Designing a minibinder for Mini-ribonuclease 3

The target is Mini-ribonuclease 3 from Bacillota.

Target sequence: MENTSVHSLADEISPLTLAFVGDGVYDLLVREYLVRKANRSVGELNKIKVSLVNCKSQAEFAKVLMPTLTEKELAVYKRGRNAAPKCTPKNGSVADYHSATGLEALFGYLQINKDQSRINELFEIIIHTRFGE

Starting binder sequence: SLSAAELEERASDMADDLLEAMRKAPSPRTRELSPRVIEAYFAISHEGATPENLRRLRDLAREVERAVADAEREARRRSGGSGSSQ

Predicted complex (target, then binder):
């Protein structure tokens, strides 16, 4: 993968595979943010992290991001949302699970394209929404 | 009748549809309405699908529908649908 102006690889990756990547990207962003923000026990860090990565929270963040998305980014989000299976993980609604999968697909898409600047912009909006910063 | 959880799911779906529609029909009015739709959804998500919260989202949906229709009409006018250029 040599050039971020060529979108063909990321466009050829299935939305669930993009979400697989994006799950890791988003989780790492949250973990690093929390550690840099305050010195807390690992147990407390895990508790706060779960509050940011659960499906309901991700669904809410997806709505906050939607007005700022490009046409391509919105299409990727919708592909992930629409590809999610109808079964849900234990403690979530179908709509929340689908929206969370769309958000993860978006982060995965940006990661495969190596667009760290855009990833950081979107993550800052999420953090501002959650913490008012 | 629908449960509280089912009402919250419907509200989530409605908010998605409204935000997407406004994004596709940009105007001063749709830019103003976007954060209000998000706030109305957050009220439902955090406080529950009360009659007041649901009414607020439904009233916003009507405002959005009018704003989107207006933006689309203006776009057609500019592409030559009316022929006016004043």
């Amino acid at each position: 993968m040599e050039n971020t102006s060529v979108h063909s690889l990321a466009d050829e990756i299935s939305p669930l595979t993009l979400a697989f990547v994006g799950d890791g990207v988003y989780d790492l962003l949250v973990r690093e943010y929390l550690v840099r923000k305050a010195n807390r026990s690992v147990g407390e860090l895990n508790k706060i992290k779960v509050s940011l990565v659960n499906c309901k929270s991700q669904a809410e963040f997806a709505k906050v991001l939607m007005p700022t998305l490009t046409e391509k980014e919105l299409a990727v989000y919708k592909r992930g949302r629409n590809a999610a299976p109808k079964c849900t993980p234990k403690n979530g609604s179908v709509a929340d699970y689908h929206s969370a999968t769309g958000l993860e697909a978006l982060f995965g898409y940006l990661q495969i394209n190596k667009d760290q600047s855009r990833i950081n912009e979107l993550f800052e909006i999420i953090i501002h929404t959650r913490f008012g910063e | 009748s629908l449960s509280a959880a089912e009402l919250e799911e419907r509200a989530s779906d409605m908010a998605d549809d409204l935000l997407e529609a406004m994004r596709k029909a940009p105007s001063p009015r749709t830019r103003e309405l976007s954060p209000r739709v998000i706030e109305a959804y957050f009220a439902i998500s955090h406080e529950g699908a009360t009659p007041e919260n649901l009414r607020r989202l439904r009233d916003l949906a009507r405002e959005v529908e009018r704003a989107v229709a207006d933006a689309e009409r203006e776009a057609r006018r500019r592409s030559g649908g009316s022929g006016s250029s004043q």

Every structure and binding outcome here is a computed prediction, and none has been measured.

1. Q: What does H46Q, in the binder's second helix, do to the starting design? A: It ranks better and becomes the parent for the next change. Glutamine hydrogen-bonds to target E60, as histidine did. Elsewhere, binder D16 and E20 gain packing against target M66 and L74 respectively, while binder E8 loses its salt bridge to target K56, and binder E9 and S12 lose hydrogen bonds involving backbone atoms. This mixed exchange leaves the gain unexplained.

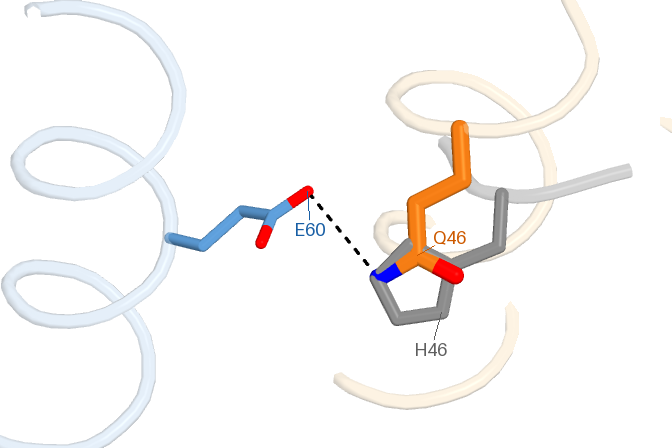
H46Q beside target E60, with the old side chain in gray, the new one in orange and target residues in blue. Each close-up shows one of several predicted models, with close polar atoms joined by dashes; the discussion ignores those that don't recur across predictions.

2. Q: How does D16T, in the first helix, fare? A: Predicted affinity is far lower. The parent's aspartate forms salt bridges with target K63 and R81 and packs against K63 and M66. With threonine, the binder cannot be placed confidently on the target. A neutral side chain cannot pair with those positive charges, which is a likely cause.

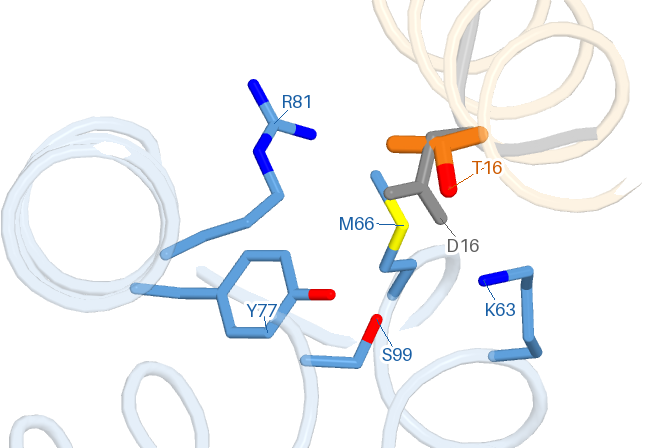
D16T laid onto the parent's pose, with target K63, M66, Y77, R81 and S99.

3. Q: What follows from R23V, further along the first helix? A: It comes out ahead in the prediction and is carried forward with H46Q. Arginine lay against target P67, L69, E71 and L74, with a salt bridge to E71 and a hydrogen bond to the L69 backbone. Valine keeps only the L74 contact. Meanwhile, binder D16 trades packing on target M66 for packing on R81 and a hydrogen bond to Y77. Binder E9 regains a hydrogen bond to the target V94 backbone, and binder Q46 loses its bond to target E60. A compact hydrophobic group may suit L74 and let the helix settle differently.

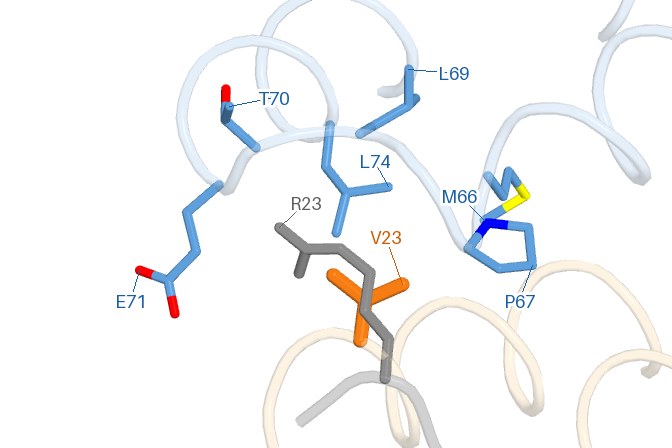
R23V with target M66, P67, L69, T70, E71 and L74.

4. Q: What is the effect of A15M in the first helix? A: The change is predicted to be strongly deleterious. Alanine and methionine both rest against target K63, so the longer side chain finds no new partner. The contacts alone do not explain the drop, though the extra bulk may crowd the lysine.

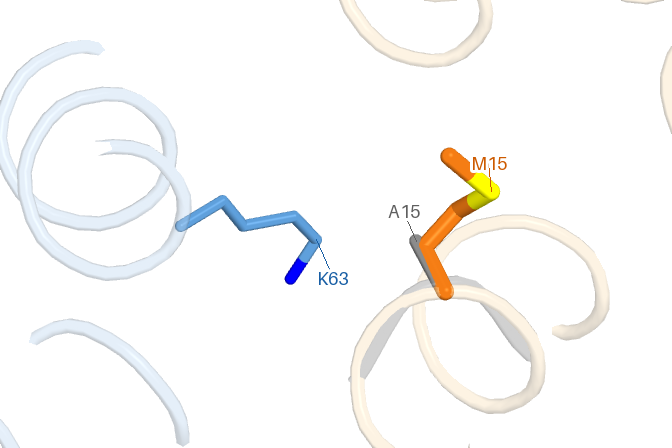
A15M next to target K63.

5. Q: And A15G at the same position? A: This one is predicted to be roughly neutral, and the parent keeps alanine. Glycine only grazes target K63. Taken with the methionine result, this suggests that staying small matters more here than the packing of alanine's methyl group.

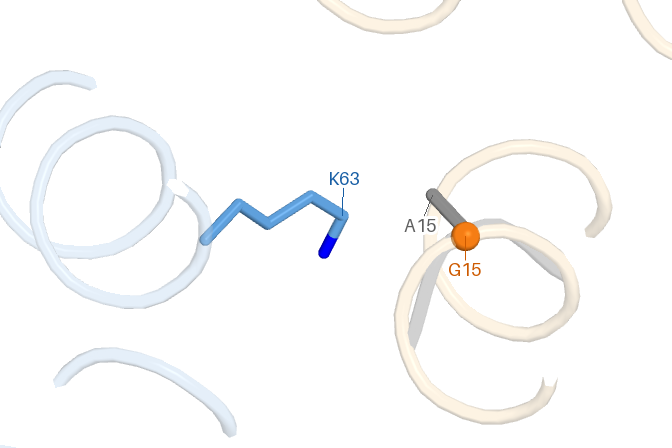
A15G next to target K63.

6. Q: How does I38K, in the second helix, compare with the parent? A: It ranks far worse. Isoleucine sits against target K63, V64 and P67, a largely nonpolar surface, and the lysine candidate has no reliably predicted binding mode. A charge is probably costly to bury on this patch, especially beside another lysine.

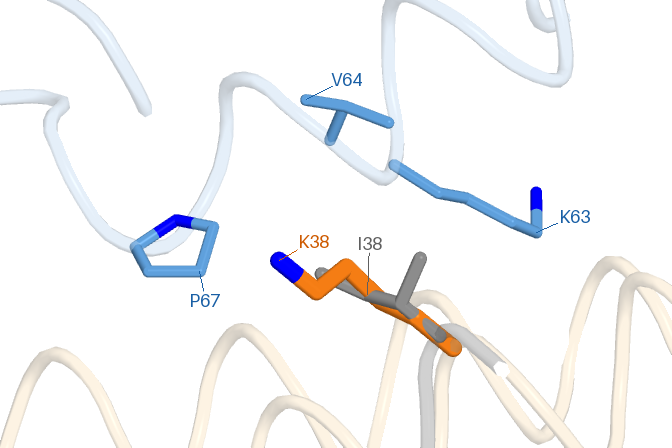
I38K with target K63, V64 and P67.

7. Q: What happens with E20Q in the first helix? A: It is predicted to weaken binding greatly. Glutamine packs against target L74 and K78 just as glutamate does, but the salt bridge to K78 is gone. Since the two side chains are nearly the same shape, the negative charge appears to be what counts.

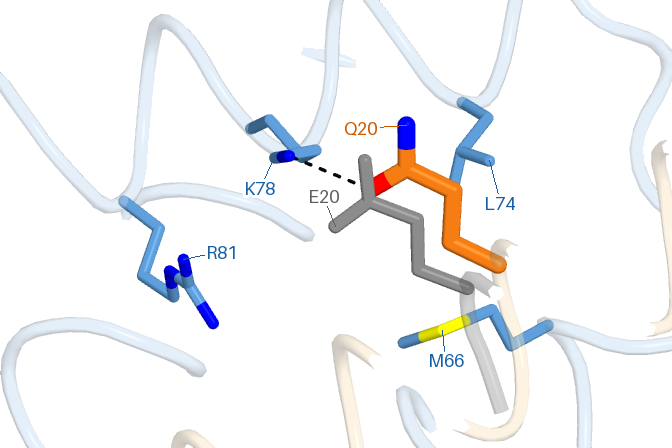
E20Q with target M66, L74, K78 and R81.

8. Q: Where does E8Y, early in the first helix, leave the design? A: Predicted affinity is higher, and the new parent carries H46Q, R23V and E8Y. By this stage, the glutamate has no consistent contact with the target. Tyrosine packs against target S93 and D96 and hydrogen-bonds to D96. A broad ring with a hydroxyl at its tip plausibly suits this site, offering both surface to pack and a donor for the aspartate.

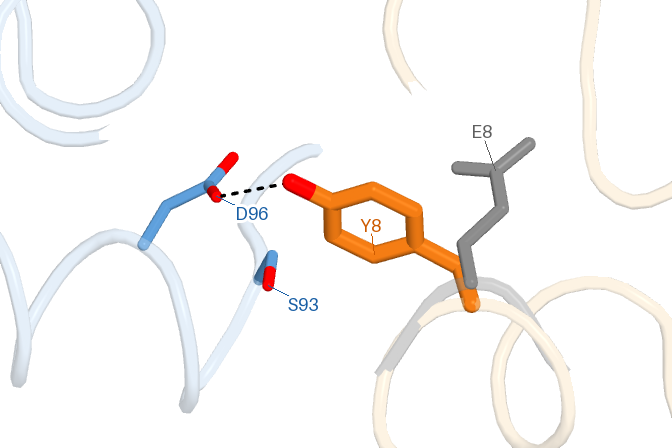
E8Y with target S93 and D96.

9. Q: What about Y8Q at that position? A: The candidate comes out behind in the prediction. Glutamine gives up the packing on target S93 and D96 and the hydrogen bond to D96, and merely brushes K56. The ability to donate a hydrogen bond seems insufficient without the ring's shape and reach.

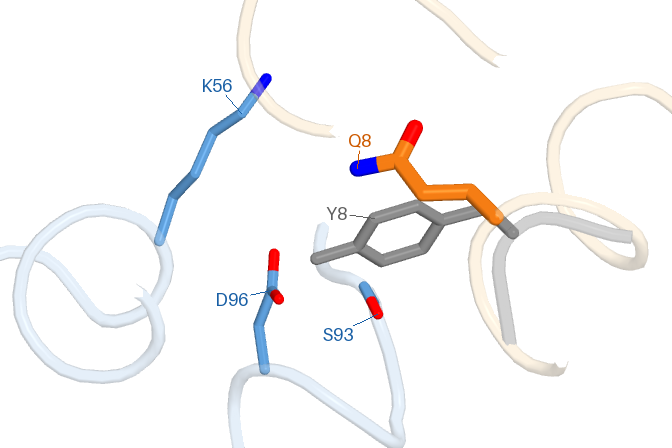
Y8Q with target K56, S93 and D96.

10. Q: How is the first-helix change D16R judged? A: It ranks far below the parent. Aspartate now packs against target K63, Y77 and R81, with salt bridges to K63 and R81 and a hydrogen bond to Y77. Arginine leaves the modelled complex uncertain. It removes the negative charge and brings a positive one to an already positive site, so repulsion probably compounds the loss.

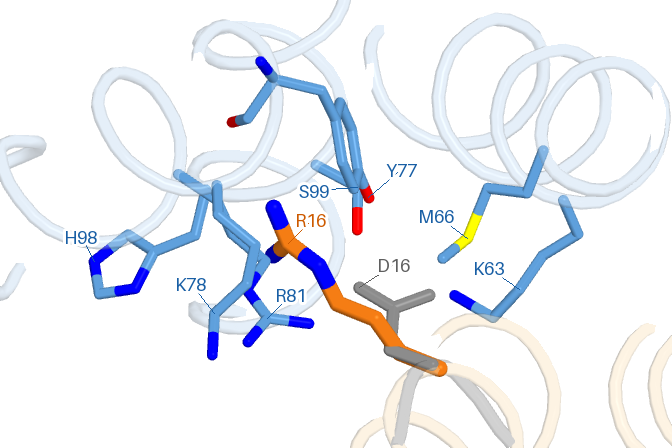
D16R laid onto the parent's pose, with target K63, M66, Y77, K78, R81, H98 and S99.

11. Q: What does D16P do? A: Predicted binding is much weaker, and no dependable arrangement of the two proteins emerges. Proline cannot reproduce aspartate's bonds to target K63, Y77 and R81. It may also distort the helix, although the threonine result suggests that losing aspartate is damaging even without a kink.

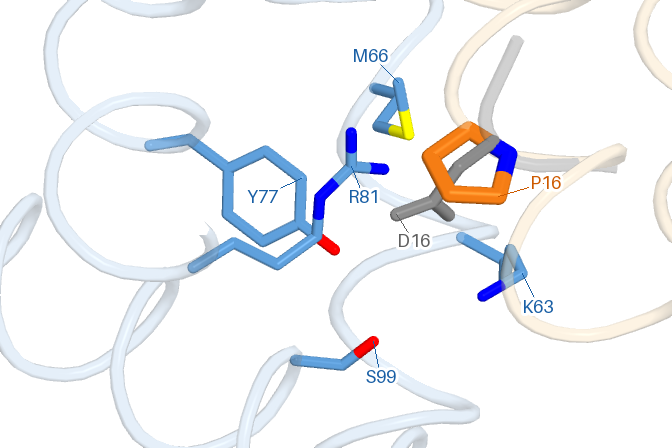
D16P laid onto the parent's pose, with target K63, M66, Y77, R81 and S99.

12. Q: What comes of D13L, one helical turn earlier? A: It ranks about level with the parent and is not kept. Aspartate only skims target A95, and leucine makes no lasting contact. Binder E20 gains a salt bridge to target R81, while binder D16 keeps its salt bridges but loses packing on target K63 and R81 and its hydrogen bond to Y77. These shifts may offset each other, and position 13 itself seems peripheral.

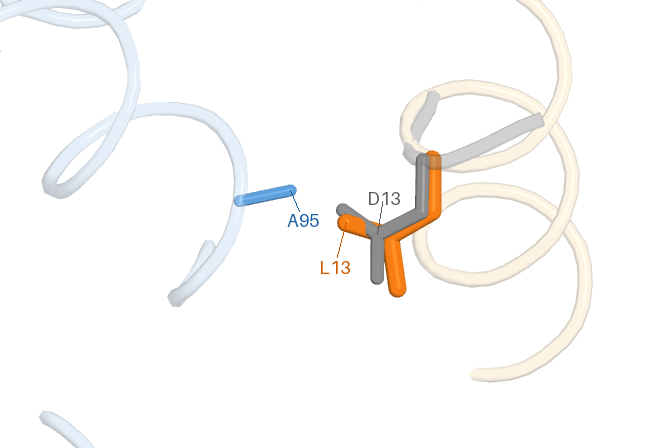
D13L near target A95.

13. Q: How does the prediction treat E20R in the first helix? A: The change is predicted to be deleterious. Arginine retains packing on target L74 and K78 and adds M66, but the salt bridge to K78 gives way to a positive charge close to K78 and R81. Both replacements for glutamate point to the value of its charge. The added packing might explain why arginine costs less than glutamine did.

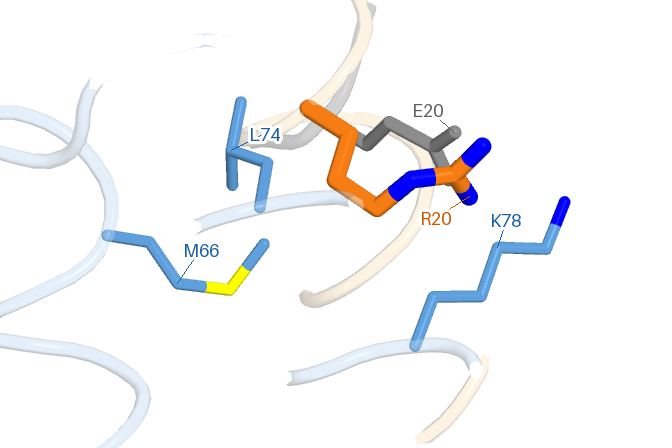
E20R with target M66, L74 and K78.

14. Q: What is the outcome of D16Y in the first helix? A: It falls far behind the parent in the prediction. The aspartate's links to target K63, Y77 and R81 give way to a complex that cannot be modelled with confidence. Threonine, arginine, proline and tyrosine differ widely in shape, but all lack a negative charge, which is the simplest explanation for their shared result.

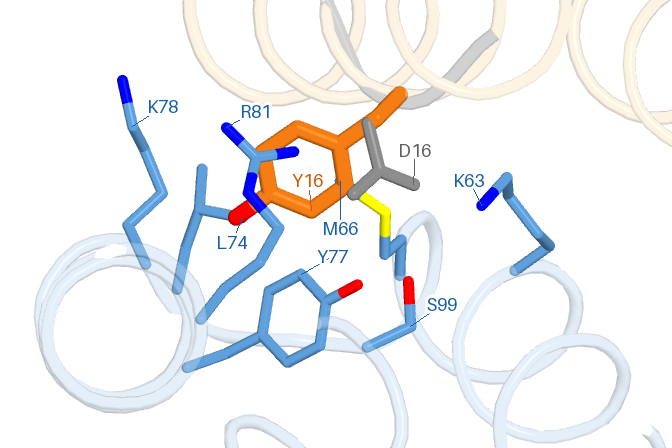
D16Y laid onto the parent's pose, with target K63, M66, L74, Y77, K78, R81 and S99.

15. Q: What does S34K, in the second helix, bring? A: Predicted affinity drops sharply. The small serine lies against target P67, whereas the lysine candidate finds no convincing placement. There may be too little room for a long side chain, or its charge may sit badly against the proline ring. This change alone cannot separate the two.

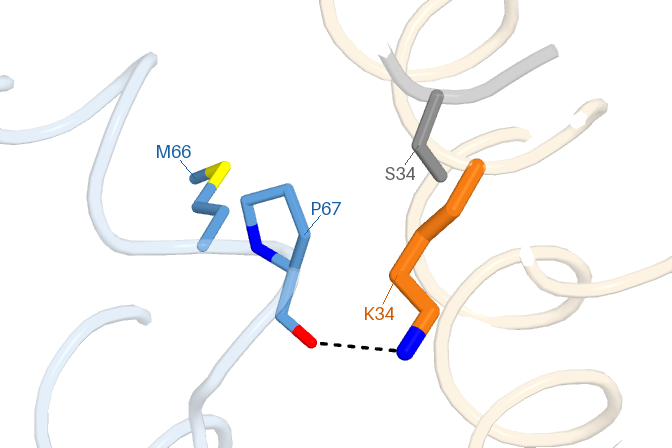
S34K with target M66 and P67.

16. Q: How does Y8N, in the first helix, turn out? A: It ranks worse. Asparagine makes only glancing contact with target S93, A95 and D96, without tyrosine's hydrogen bond to D96. Neighboring binder E9 also loses hydrogen bonds to target S93 and the A95 backbone. As with glutamine, an amide seems unable to cover the surface that the ring does.

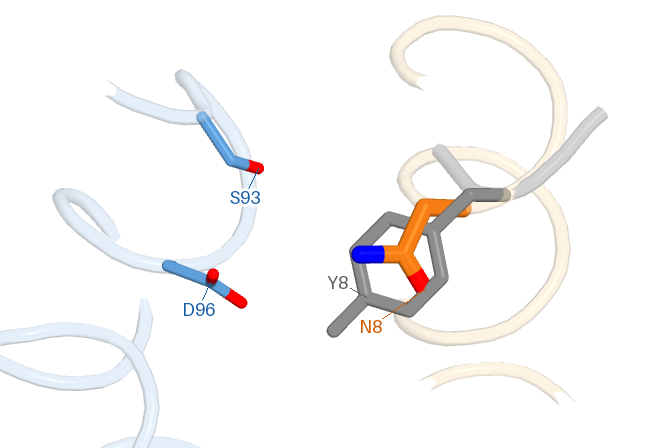
Y8N with target S93 and D96.

17. Q: What results from Y41N in the second helix? A: A large loss of binding strength is predicted. Tyrosine lies across target E60 and K63, but the shorter asparagine reaches only K63. Binder D16 also stops packing against K63. The ring may both cover E60 and help hold the lysine against the first helix.

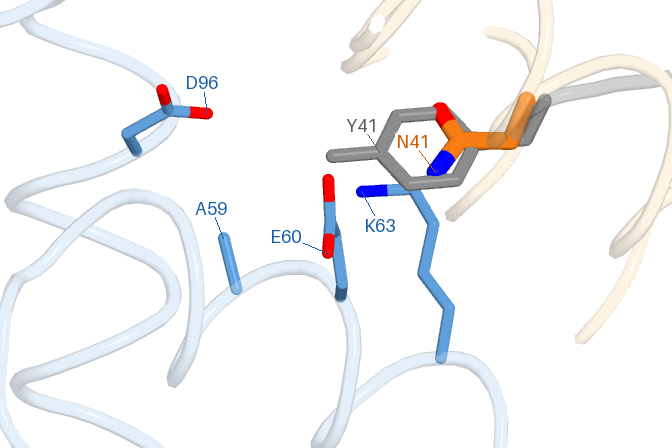
Y41N with target A59, E60, K63 and D96.

18. Q: And Y41W in the same place? A: It is predicted to weaken binding, though less than asparagine does. Tryptophan also contacts target K63 without E60, and binder D16 again loses its packing on K63. A large aromatic group may recover part of tyrosine's contribution, but tyrosine's particular shape appears to fit better.

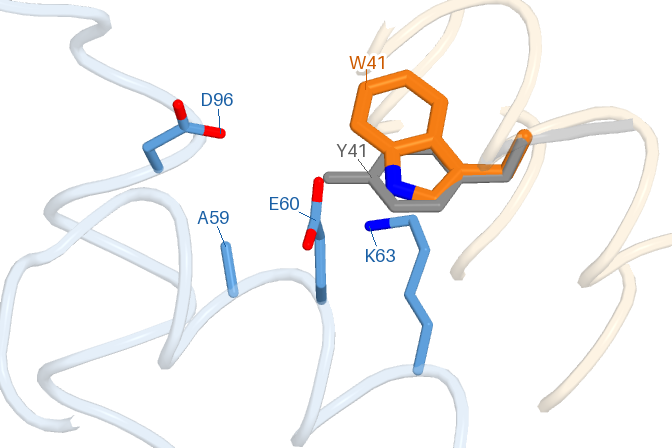
Y41W with target A59, E60, K63 and D96.

The best design overall is candidate 8, which carries E8Y, R23V and H46Q. It ranks far better than the starting design, and its interface is predicted with confidence.

Final binder sequence: SLSAAELYERASDMADDLLEAMVKAPSPRTRELSPRVIEAYFAISQEGATPENLRRLRDLAREVERAVADAEREARRRSGGSGSSQ

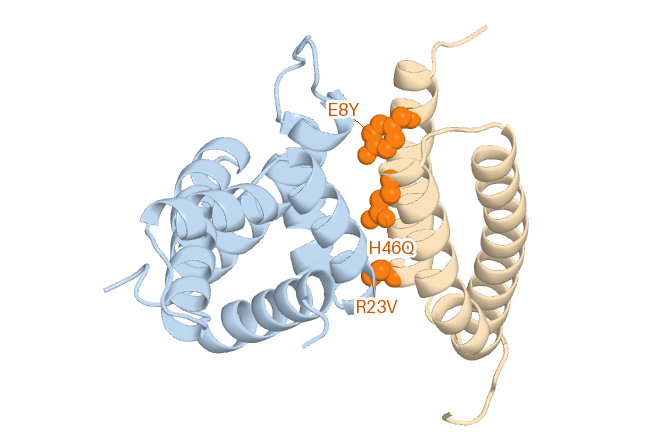
The whole final complex, with the target in pale blue, the binder in pale orange and the side chains that differ from the start as orange spheres.

Against this target, the predictions favor acidic side chains on the binder's first helix, facing a group of positive charges. Binder D16 pairs with target K63 and R81, and binder E20 with target K78. Every replacement tried at either position ranks worse, including those that are simply uncharged.

Around those charges, the predictions favor well-fitted packing. Tyrosine is preferred at binder position 8, against target S93 and D96, and at position 41, across target E60 and K63. Hydrophobic I38 suits the patch formed by target K63, V64 and P67. At binder position 23, valine against target L74 ranks above an arginine with more contacts. Glutamine is preferred to histidine at position 46, although it has no steady target contact in the final model.

Binder E9 also bonds to the target's S93 to A95 stretch, and binder S12, L19, K24, F42 and S45 complete the modelled interface, but none of these is tested by a change. Position 13 accepts leucine with little predicted effect, while position 15 does best with a small residue, alanine or glycine. The predictions argue against removing the negative charge at 16 or 20, adding bulk at 15, placing lysine at 34 or 38, and exchanging the tyrosine at 8 or 41 for a smaller amide or, at 41, for tryptophan.